The target is a ferredoxin from the Patescibacteria group.

Target sequence: MAKSKVITGETVELKIEIDQETCIGCGTCSVIAPDSFELDKNFKSCLKSPIKDNKKTILEAAQSCAVDAIKVIDNRSGKQLWPES

Starting antibody Fv, numbered sequentially along each chain: VH: DVQLQESGPSLVKPSQTLSLTCSVTGDSDLTGFVSWIRKFPGNRLEYMGYVTYDGETFYNPSLKSRISITRDTSKNQYYLDLNSVTTEDTATYYCANRQLEYWGQGTLVTVSA VL: DIVLTQSPATLSVTPGNSVSLSCRASQSIRINLHWYQQKSHESPRLLIKFAGIPQSGIPSRFSGSGSGTDFTLSINSVETEDFGMYFCQQGATRHLTFGGGTKLEIK

This is the structural model for those sequences.
């Protein structure tokens, strides 16, 4: 059986986590930040290597996700920038 | 690119199971996910559900106990089974990829005694 | 369910004129709104994805705009081949939903 999967990646400024079980495959993240996100074979969001979009664009991509499958954390402080909590 | 083609019976009797096949060809990066959509007389479109390459499914809640979507990855075929049909299930049935960018040509299924 | 309300239901236009079709969502769907054309006896054809991105091969006279709950499909200088049904579709949930359609017909 395929397993739920958390995809992680980093830039200098950010840690990014994608909960593929929550992801619905809408593709919004890859449209907004095409140099950072793509869809895998099951149409789940995953990260490109390297992640090339800037912080603002990555945050916008995460914020566009209707199901909040993408978490963005400030790498220096450890503060979760998105989703807000 | 992806090409999809529906096949199956055009006439089904009430209370029977409607069974359709979607045959998919094309770019292997794009062929691992199939949706089923139907169009009723009067131009109303209804999303029925999907199955992924790994077998994850979603079913429209209005169809929940009657629908099954399965696949045979070795044949690149995807199957729709709709149980206990009534005349209200008369529609043109389409398969499409996940993002609904590529659609089959559609097959009209009539449910009639 | 996310309800998409399309207006007008029917739009009569003389070829060469421009038109706008409306789709309103019952809750924010951000940019997850897609537009389709369907002519008689044909499959739906994707025109605009993610509110404003034209699908490859779509004539430039088609454009889309909007975000959140209010979306517009614009057709500049309608051609006779453009007559048919137009549907919006949201992809913000697993339960994809379609609008009721706008029929574009010759005046």
């Amino acid at each position: 059986m395929a397993k739920s999967k958390v995809i992680t990646g980093e830039t200098v400024e950010l840690k990014i986590e994608i909960d593929q079980e929550t992801c619905i495959g809408c593709g919004t993240c890859s449209v907004i930040a095409p140099d950072s996100f793509e869809l895998d074979k099951n149409f789940k969001s995953c990260l490109k290597s390297p992640i090339k979009d800037n912080k603002k664009t990555i945050l916008e991509a995460a914020q566009s996700c209707a199901v909040d499958a993408i978490k963005v954390i400030d790498n220096r402080s450890g503060k979760q920038l998105w989703p807000e909590s | 690119d992806v090409q999809l083609q529906e096949s199956g019976p055009s006439l089904v009797k009430p209370s029977q199971t409607l069974s359709l096949t979607c045959s998919v060809t094309g770019d292997s990066d794009l062929t691992g996910f199939v949706s089923w959509i139907r169009k009723f007389p009067g131009n109303r479109l209804e999303y029925m559900g999907y199955v992924t390459y790994d077998g994850e499914t979603f079913y429209n809640p209005s169809l929940k106990s009657r629908i099954s979507i399965t696949r045979d990855t070795s044949k690149n075929q995807y199957y729709l089974d709709l149980n206990s049909v009534t005349t209200e299930d008369t529609a043109t049935y389409y398969c499409a990829n996940r993002q609904l960018e590529y659609w089959g040509q559609g097959t009209l299924v009539t449910v009639s005694a | 369910d996310i309800v998409l309300t399309q207006s007008p239901a029917t739009l009569s236009v003389t070829p060469g004129n421009s038109v706008s079709l409306s789709c309103r969502a019952s809750q924010s769907i951000r940019i997850n709104l897609h537009w389709y054309q369907q002519k008689s006896h044909e499959s739906p054809r994707l025109l605009i994805k993610f509110a404003g991105i034209p699908q490859s091969g779509i004539p430039s006279r088609f454009s889309g705009s909007g975000s959140g709950t209010d979306f517009t499909l614009s057709i500049n200088s309608v051609e006779t081949e453009d007559f048919g049904m137009y549907f919006c579709q949201q992809g913000a949930t697993r339960h994809l939903t379609f609008g009721g359609g706008t029929k574009l017909e010759i005046k």

Every structure and binding effect described here is computed rather than measured.

Round 1 tests VH Y53W + VL G91R. Of the starting design and this variant, the better predicted binder is the starting design, by far. VH Y53, in CDR-H2, lies against target K41 and makes a backbone hydrogen bond to N42, while VL G91, in CDR-L3, only grazes target I24 and C26. The variant cannot be placed reliably on the target, so whether the larger ring or the new charge is responsible remains unknown.

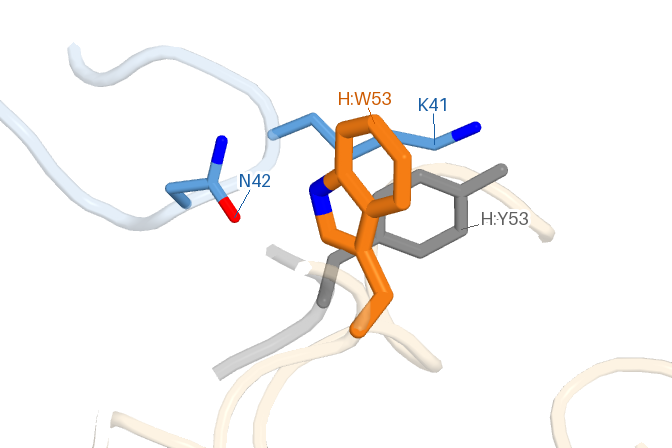
VH Y53W is laid onto the earlier design's pose beside target K41 and N42, with the old side chain gray, the new one orange and target residues blue. Dashes in these pictures mark polar contacts in a single prediction; the description keeps to bonds found in a majority of the models.

In round 2, VH T52S is expected to raise affinity for the target. Both threonine and serine just brush target N42, but VH F33 now packs against that residue. Removing a methyl group may let the neighboring side chains settle more closely around N42. The variant becomes the current lead.

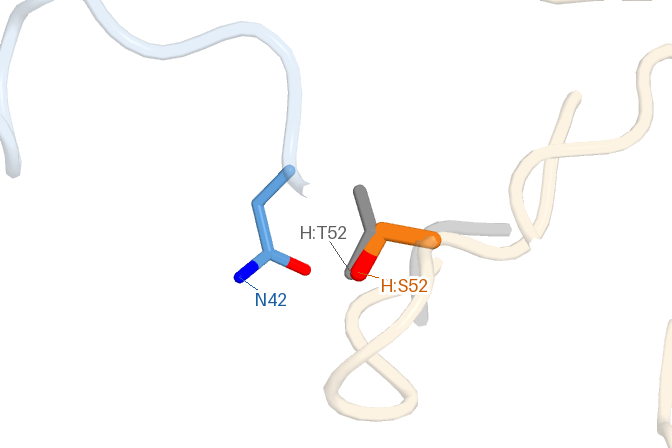
VH T52S is shown with target N42.

Round 3 tries VH L30Y, whose predicted affinity stays about level with the current lead's. Neither side chain at this CDR-H1 position keeps a steady contact with the target, so the ring presumably has nothing to bind. Leucine stays.

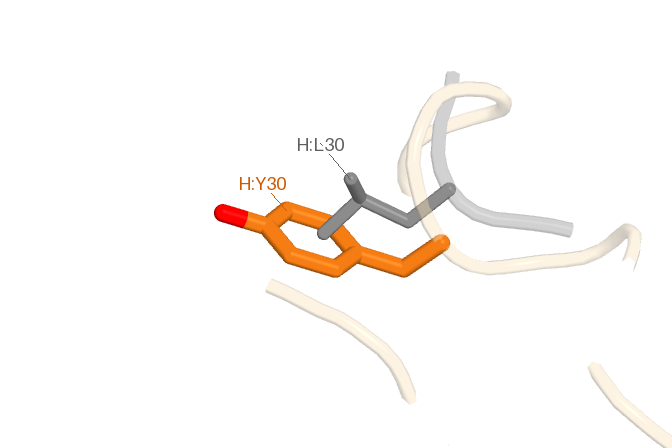
VH L30Y is shown with no target residue close enough to draw.

Introducing VH F33V + VL G91Y in round 4 is predicted to strengthen binding. VH V33 packs against target N42 and F43, as the phenylalanine did. VL Y91 reaches across a space that glycine left open, resting on target I24, G25 and C26 and hydrogen bonding to the backbone of the first two. A hydrogen bond to the G25 backbone also passes from VH R98 to VH Q99. Filling that space is a plausible benefit, but the two changes cannot be credited separately. Both enter the current lead.

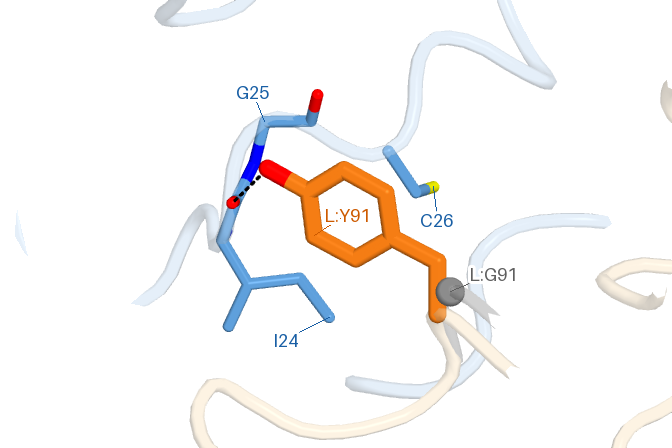
VL G91Y is shown with target I24, G25 and C26.

For round 5, VL F50Y + VL T93W, the model expects binding to fall. VL F50, in CDR-L2, covers target C26, G27, T28 and V31. Tyrosine keeps that coverage and adds a hydrogen bond to the C26 backbone, while VL W93 skims target I24 just as threonine did. These contacts do not explain the loss, and both changes are dropped.

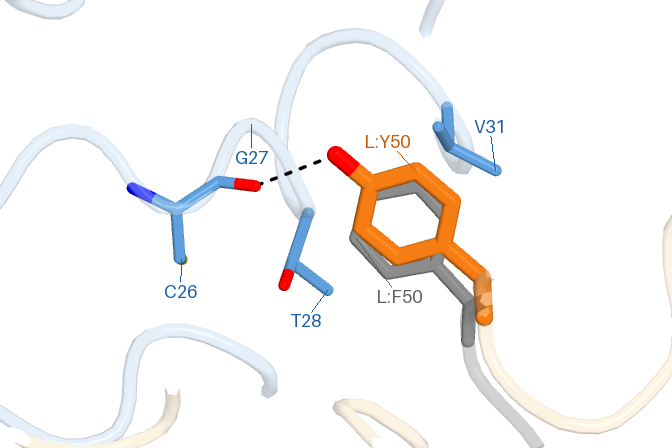
VL F50Y is shown with target C26, G27, T28 and V31.

Round 6 sets VL N32D against the current lead, and the lead is the better predicted binder. In CDR-L1, both asparagine and aspartate pack against target C26, and aspartate adds a hydrogen bond to T28. The two are almost the same shape, which points to charge: a carboxylate may lose more by shedding water here than one hydrogen bond repays.

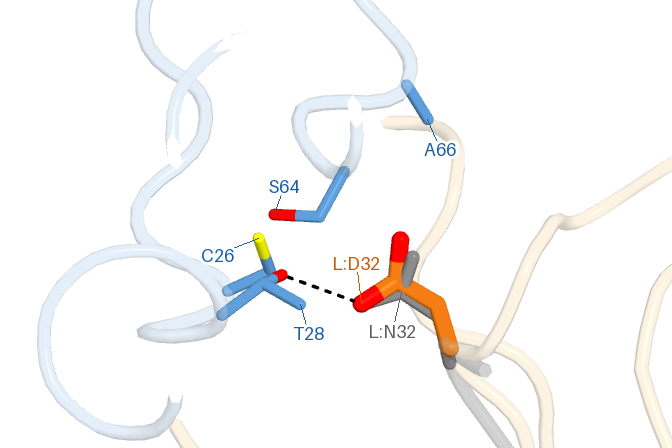
VL N32D is shown with target C26, T28, S64 and A66.

In round 7, VH R98F + VL Y91H is expected to leave affinity essentially intact. VH R98, in CDR-H3, hydrogen bonds to the backbone of target I24 and leans on F43. Phenylalanine gives up the bond but packs against both G25 and F43. VL H91 keeps the I24 backbone bond and the C26 contact, losing tyrosine's other interactions. New packing may offset the losses, or the lost contacts may matter little. The lead is unchanged.

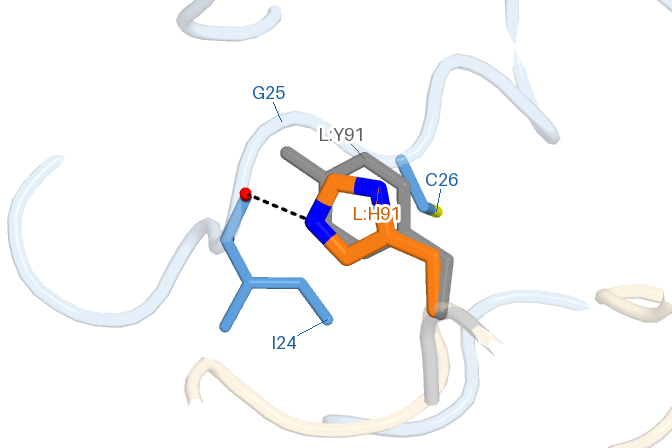
VL Y91H is shown with target I24, G25 and C26.

Round 8 brings VH S28K + VH D54L, whose predicted affinity sinks below the current lead's. VH S28 had only a glancing contact with target K41, and lysine has no steady partner. VH D54 packs against target N42 and hydrogen bonds to it through both backbone and side chain. Leucine keeps only the packing, and neighboring VH Y53 loses its backbone bond to N42 too. Disruption of this polar network is the likelier cause, though the lysine may contribute. Neither change is kept.

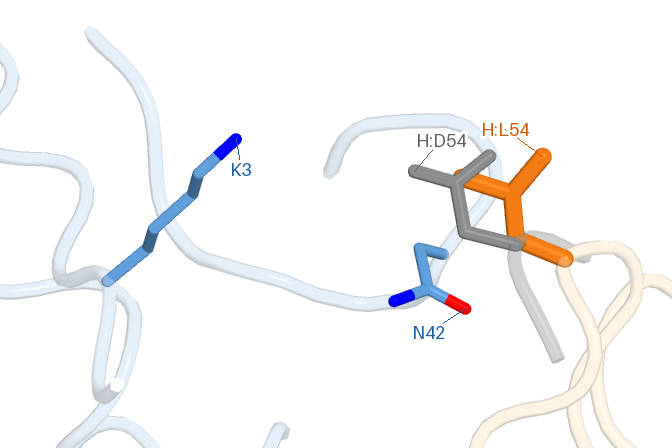
VH D54L is shown with target K3 and N42.

Introducing VL N32D + VL T93V in round 9 is predicted to weaken binding. Aspartate again touches target C26 and hydrogen bonds to T28, while valine, like the threonine it replaces, hardly reaches I24. Since VL N32D was unfavorable alone, it probably accounts for this result as well. The lead stands.

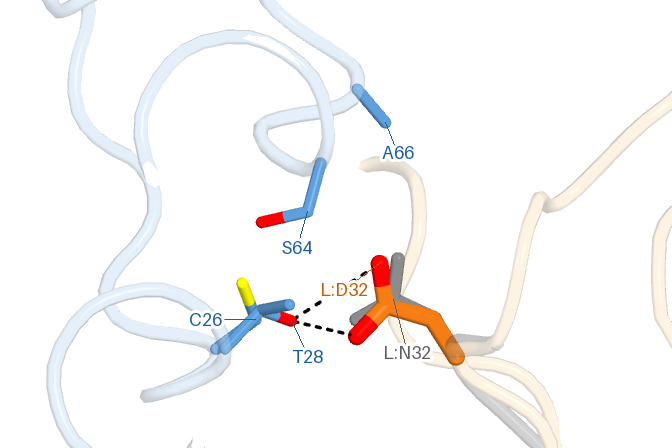
VL N32D is shown with target C26, T28, S64 and A66.

For round 10, VH L30M, the model expects binding to hold. In the current lead the leucine just grazes target F43, and the more flexible methionine does the same. Together with round 3, this suggests a peripheral position that accepts various hydrophobic side chains. Leucine is retained.

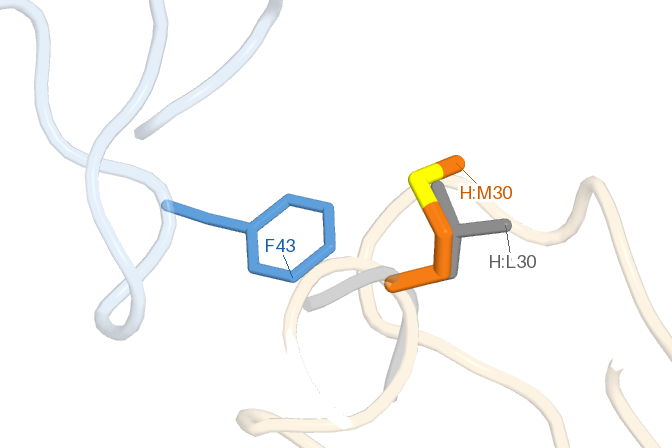
VH L30M is shown with target F43.

Round 11 compares VL R94L with the current lead, and neither is clearly the better predicted binder. VL R94 packs against target I24 and hydrogen bonds to the E21 backbone, but its positive charge sits near target K44. Leucine keeps the packing and removes both the bond and the like-charge pairing, effects that may cancel. Elsewhere, VL R30 gains contact with target C65, and VH E56 loses its salt bridge to K44. Arginine stays.

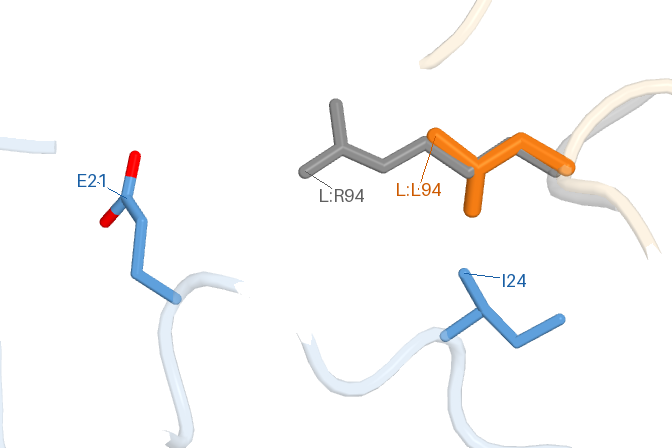
VL R94L is shown with target E21 and I24.

In round 12, VL Y91L is expected to leave affinity about where it is. Leucine lacks tyrosine's backbone hydrogen bonds and only brushes target I24 and C26. Other residues adjust: VH Q99 trades its G25 bond for packing on C26, VL R30 meets C65, and VL N32 bonds to the S64 backbone. Tyrosine remains in the lead, but its particular contacts appear replaceable, a reason not to credit them alone for round 4.

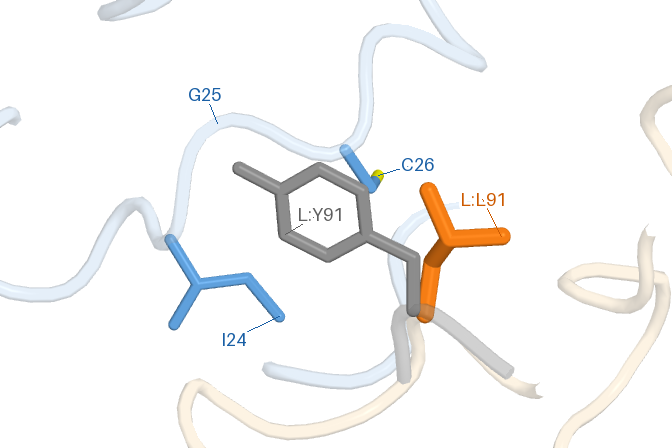
VL Y91L is shown with target I24, G25 and C26.

Round 13 tests VH Y53L + VH D54Y, and predicted affinity drops below the current lead's. VH L53 preserves both the packing on target K41 and the backbone bond to N42. VH Y54 rests against N42 but makes neither of aspartate's hydrogen bonds. As in round 8, replacing VH D54 with a bulkier, less polar residue accompanies a loss, suggesting that N42 needs a polar partner. Both changes are discarded.

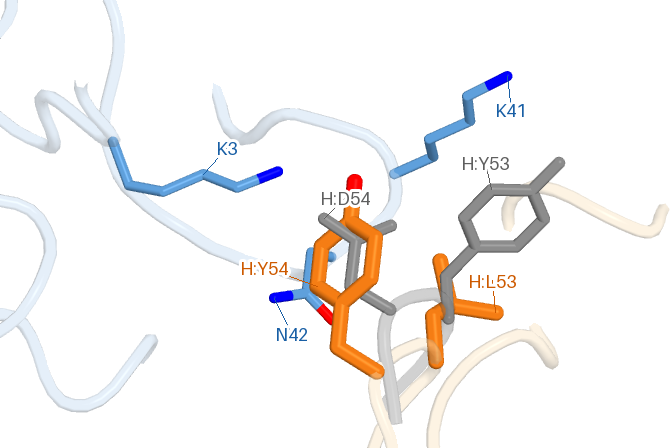
VH D54Y and VH Y53L are shown with target K3, K41 and N42.

Introducing VH V33F + VL Y91H in round 14 is predicted to lower binding. The restored phenylalanine contacts target N42 and F43, as valine does. VL H91 now touches only C26, with no backbone hydrogen bonds, and the salt bridge from VH E56 to target K44 disappears. Because histidine was tolerated in round 7, the result hints that valine suits VH 33 better, although histidine had a different partner change there. The lead is kept.

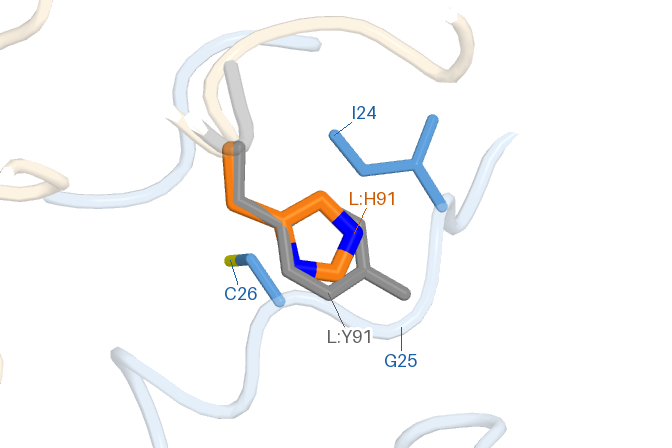
VL Y91H is shown with target I24, G25 and C26.

For round 15, VL I53A + VL Y91F, the model expects binding to decline. Alanine is too short to keep isoleucine's hydrophobic contact with target V31. VL F91, lacking the hydroxyl, makes no hydrogen bonds and packs only against C26, which VL F50 no longer contacts. Leucine at VL 91 lost the same bonds without a clear penalty, so reduced coverage of V31 and C26 may matter more. Neither change goes forward.

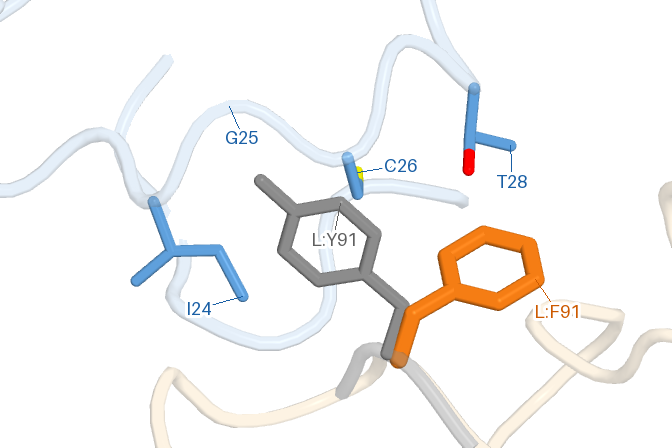
VL Y91F is shown with target I24, G25, C26 and T28.

Round 16 pits VL N32I + VL A92M against the current lead, and the lead is by far the better predicted binder. VL I32 packs against target C26 and now T28, while VL I31 loses its own T28 contact. VL M92 presses on target A66, where alanine only skimmed I24, A66 and V67. VL R30 gains a bond to the S64 backbone. Crowding, or the loss of the polar amide at VL 32, could outweigh the added contacts, but the pair does not separate these causes.

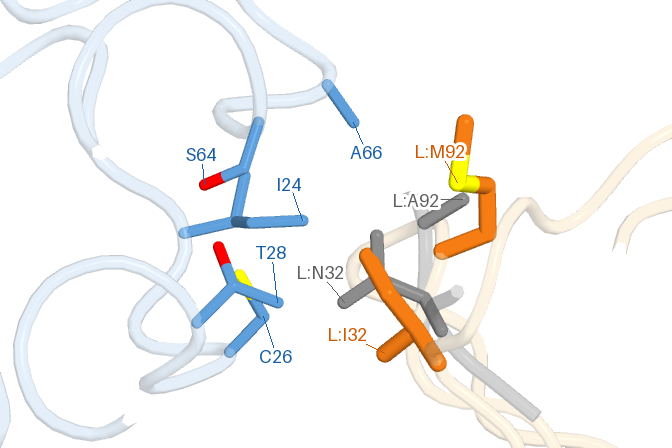
VL N32I and VL A92M are shown with target I24, C26, T28, S64 and A66.

In round 17, VL R30K + VL F50V is expected to raise affinity. Lysine keeps arginine's hydrogen bonds to the backbone of target Q63 and C65, its A66 contact and its salt bridge to D68, and adds packing on S64 and C65. VL V50 retains only the V31 contact. Nearby, VL I31 and VL N32 engage target S64, and VL Y91 bonds to T28 instead of I24, while VH Q99 loses its bonds to G25 and C26. The two slimmer side chains may let VL settle closer to the target's helical residues, though their separate effects are unknown. Both are kept.

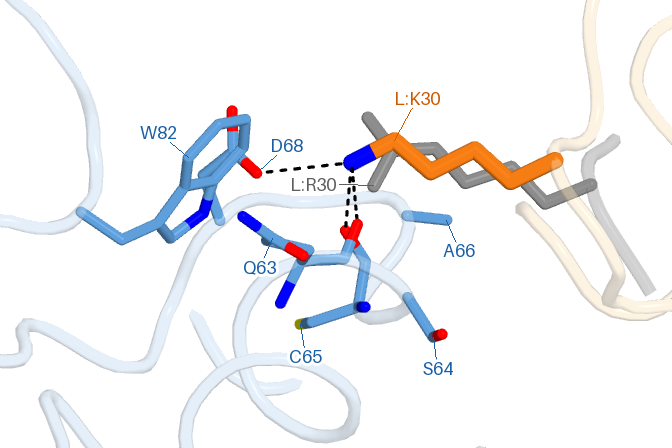
VL R30K is shown with target Q63, S64, C65, A66, D68 and W82.

This last lead is the best design overall. It carries VH F33V + VH T52S + VL R30K + VL F50V + VL G91Y, has a confidently modelled interface, and is predicted to bind far better than the starting design.

Final sequence: VH: DVQLQESGPSLVKPSQTLSLTCSVTGDSDLTGVVSWIRKFPGNRLEYMGYVSYDGETFYNPSLKSRISITRDTSKNQYYLDLNSVTTEDTATYYCANRQLEYWGQGTLVTVSA VL: DIVLTQSPATLSVTPGNSVSLSCRASQSIKINLHWYQQKSHESPRLLIKVAGIPQSGIPSRFSGSGSGTDFTLSINSVETEDFGMYFCQQYATRHLTFGGGTKLEIK

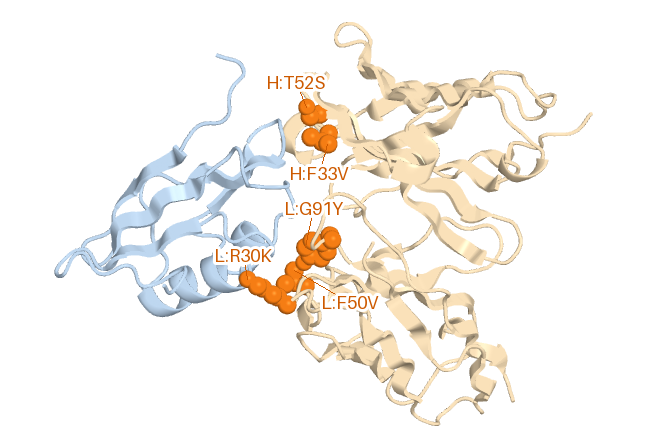
The final complex is shown with the target pale blue, the binder pale orange and side chains that differ from the start as orange spheres.

Against this ferredoxin, the predictions favor a binder that engages both the K41 to F43 stretch and the surface formed by I24 to I32 and Q63 to D68. On the VH side, they favor aspartate at 54 to hydrogen bond with target N42, supported by the backbone of VH 53, with small serine at 52 and probably valine at 33. VH R98 and Q99 cover target F43.

On the VL side, they favor a positive side chain at 30 to meet target D68 and the nearby backbone, and neutral, polar asparagine at 32 facing T28 and S64. Hydrophobic residues at VL 31 and 50 cover target I32 and V31, with valine sufficient at 50 when paired with VL K30. Tyrosine at VL 91 lies against target C26, although leucine did about as well when tested. VH 30 and VL 94 tolerate the replacements tried.

The clearest thing to avoid is aspartate at VL 32. On the evidence of paired changes, the predictions also disfavor bulky replacements for VH D54, alanine at VL 53, and especially the combinations VL N32I + VL A92M and VH Y53W + VL G91R. An extra hydrogen bond or a larger side chain does not by itself improve predicted binding to this surface.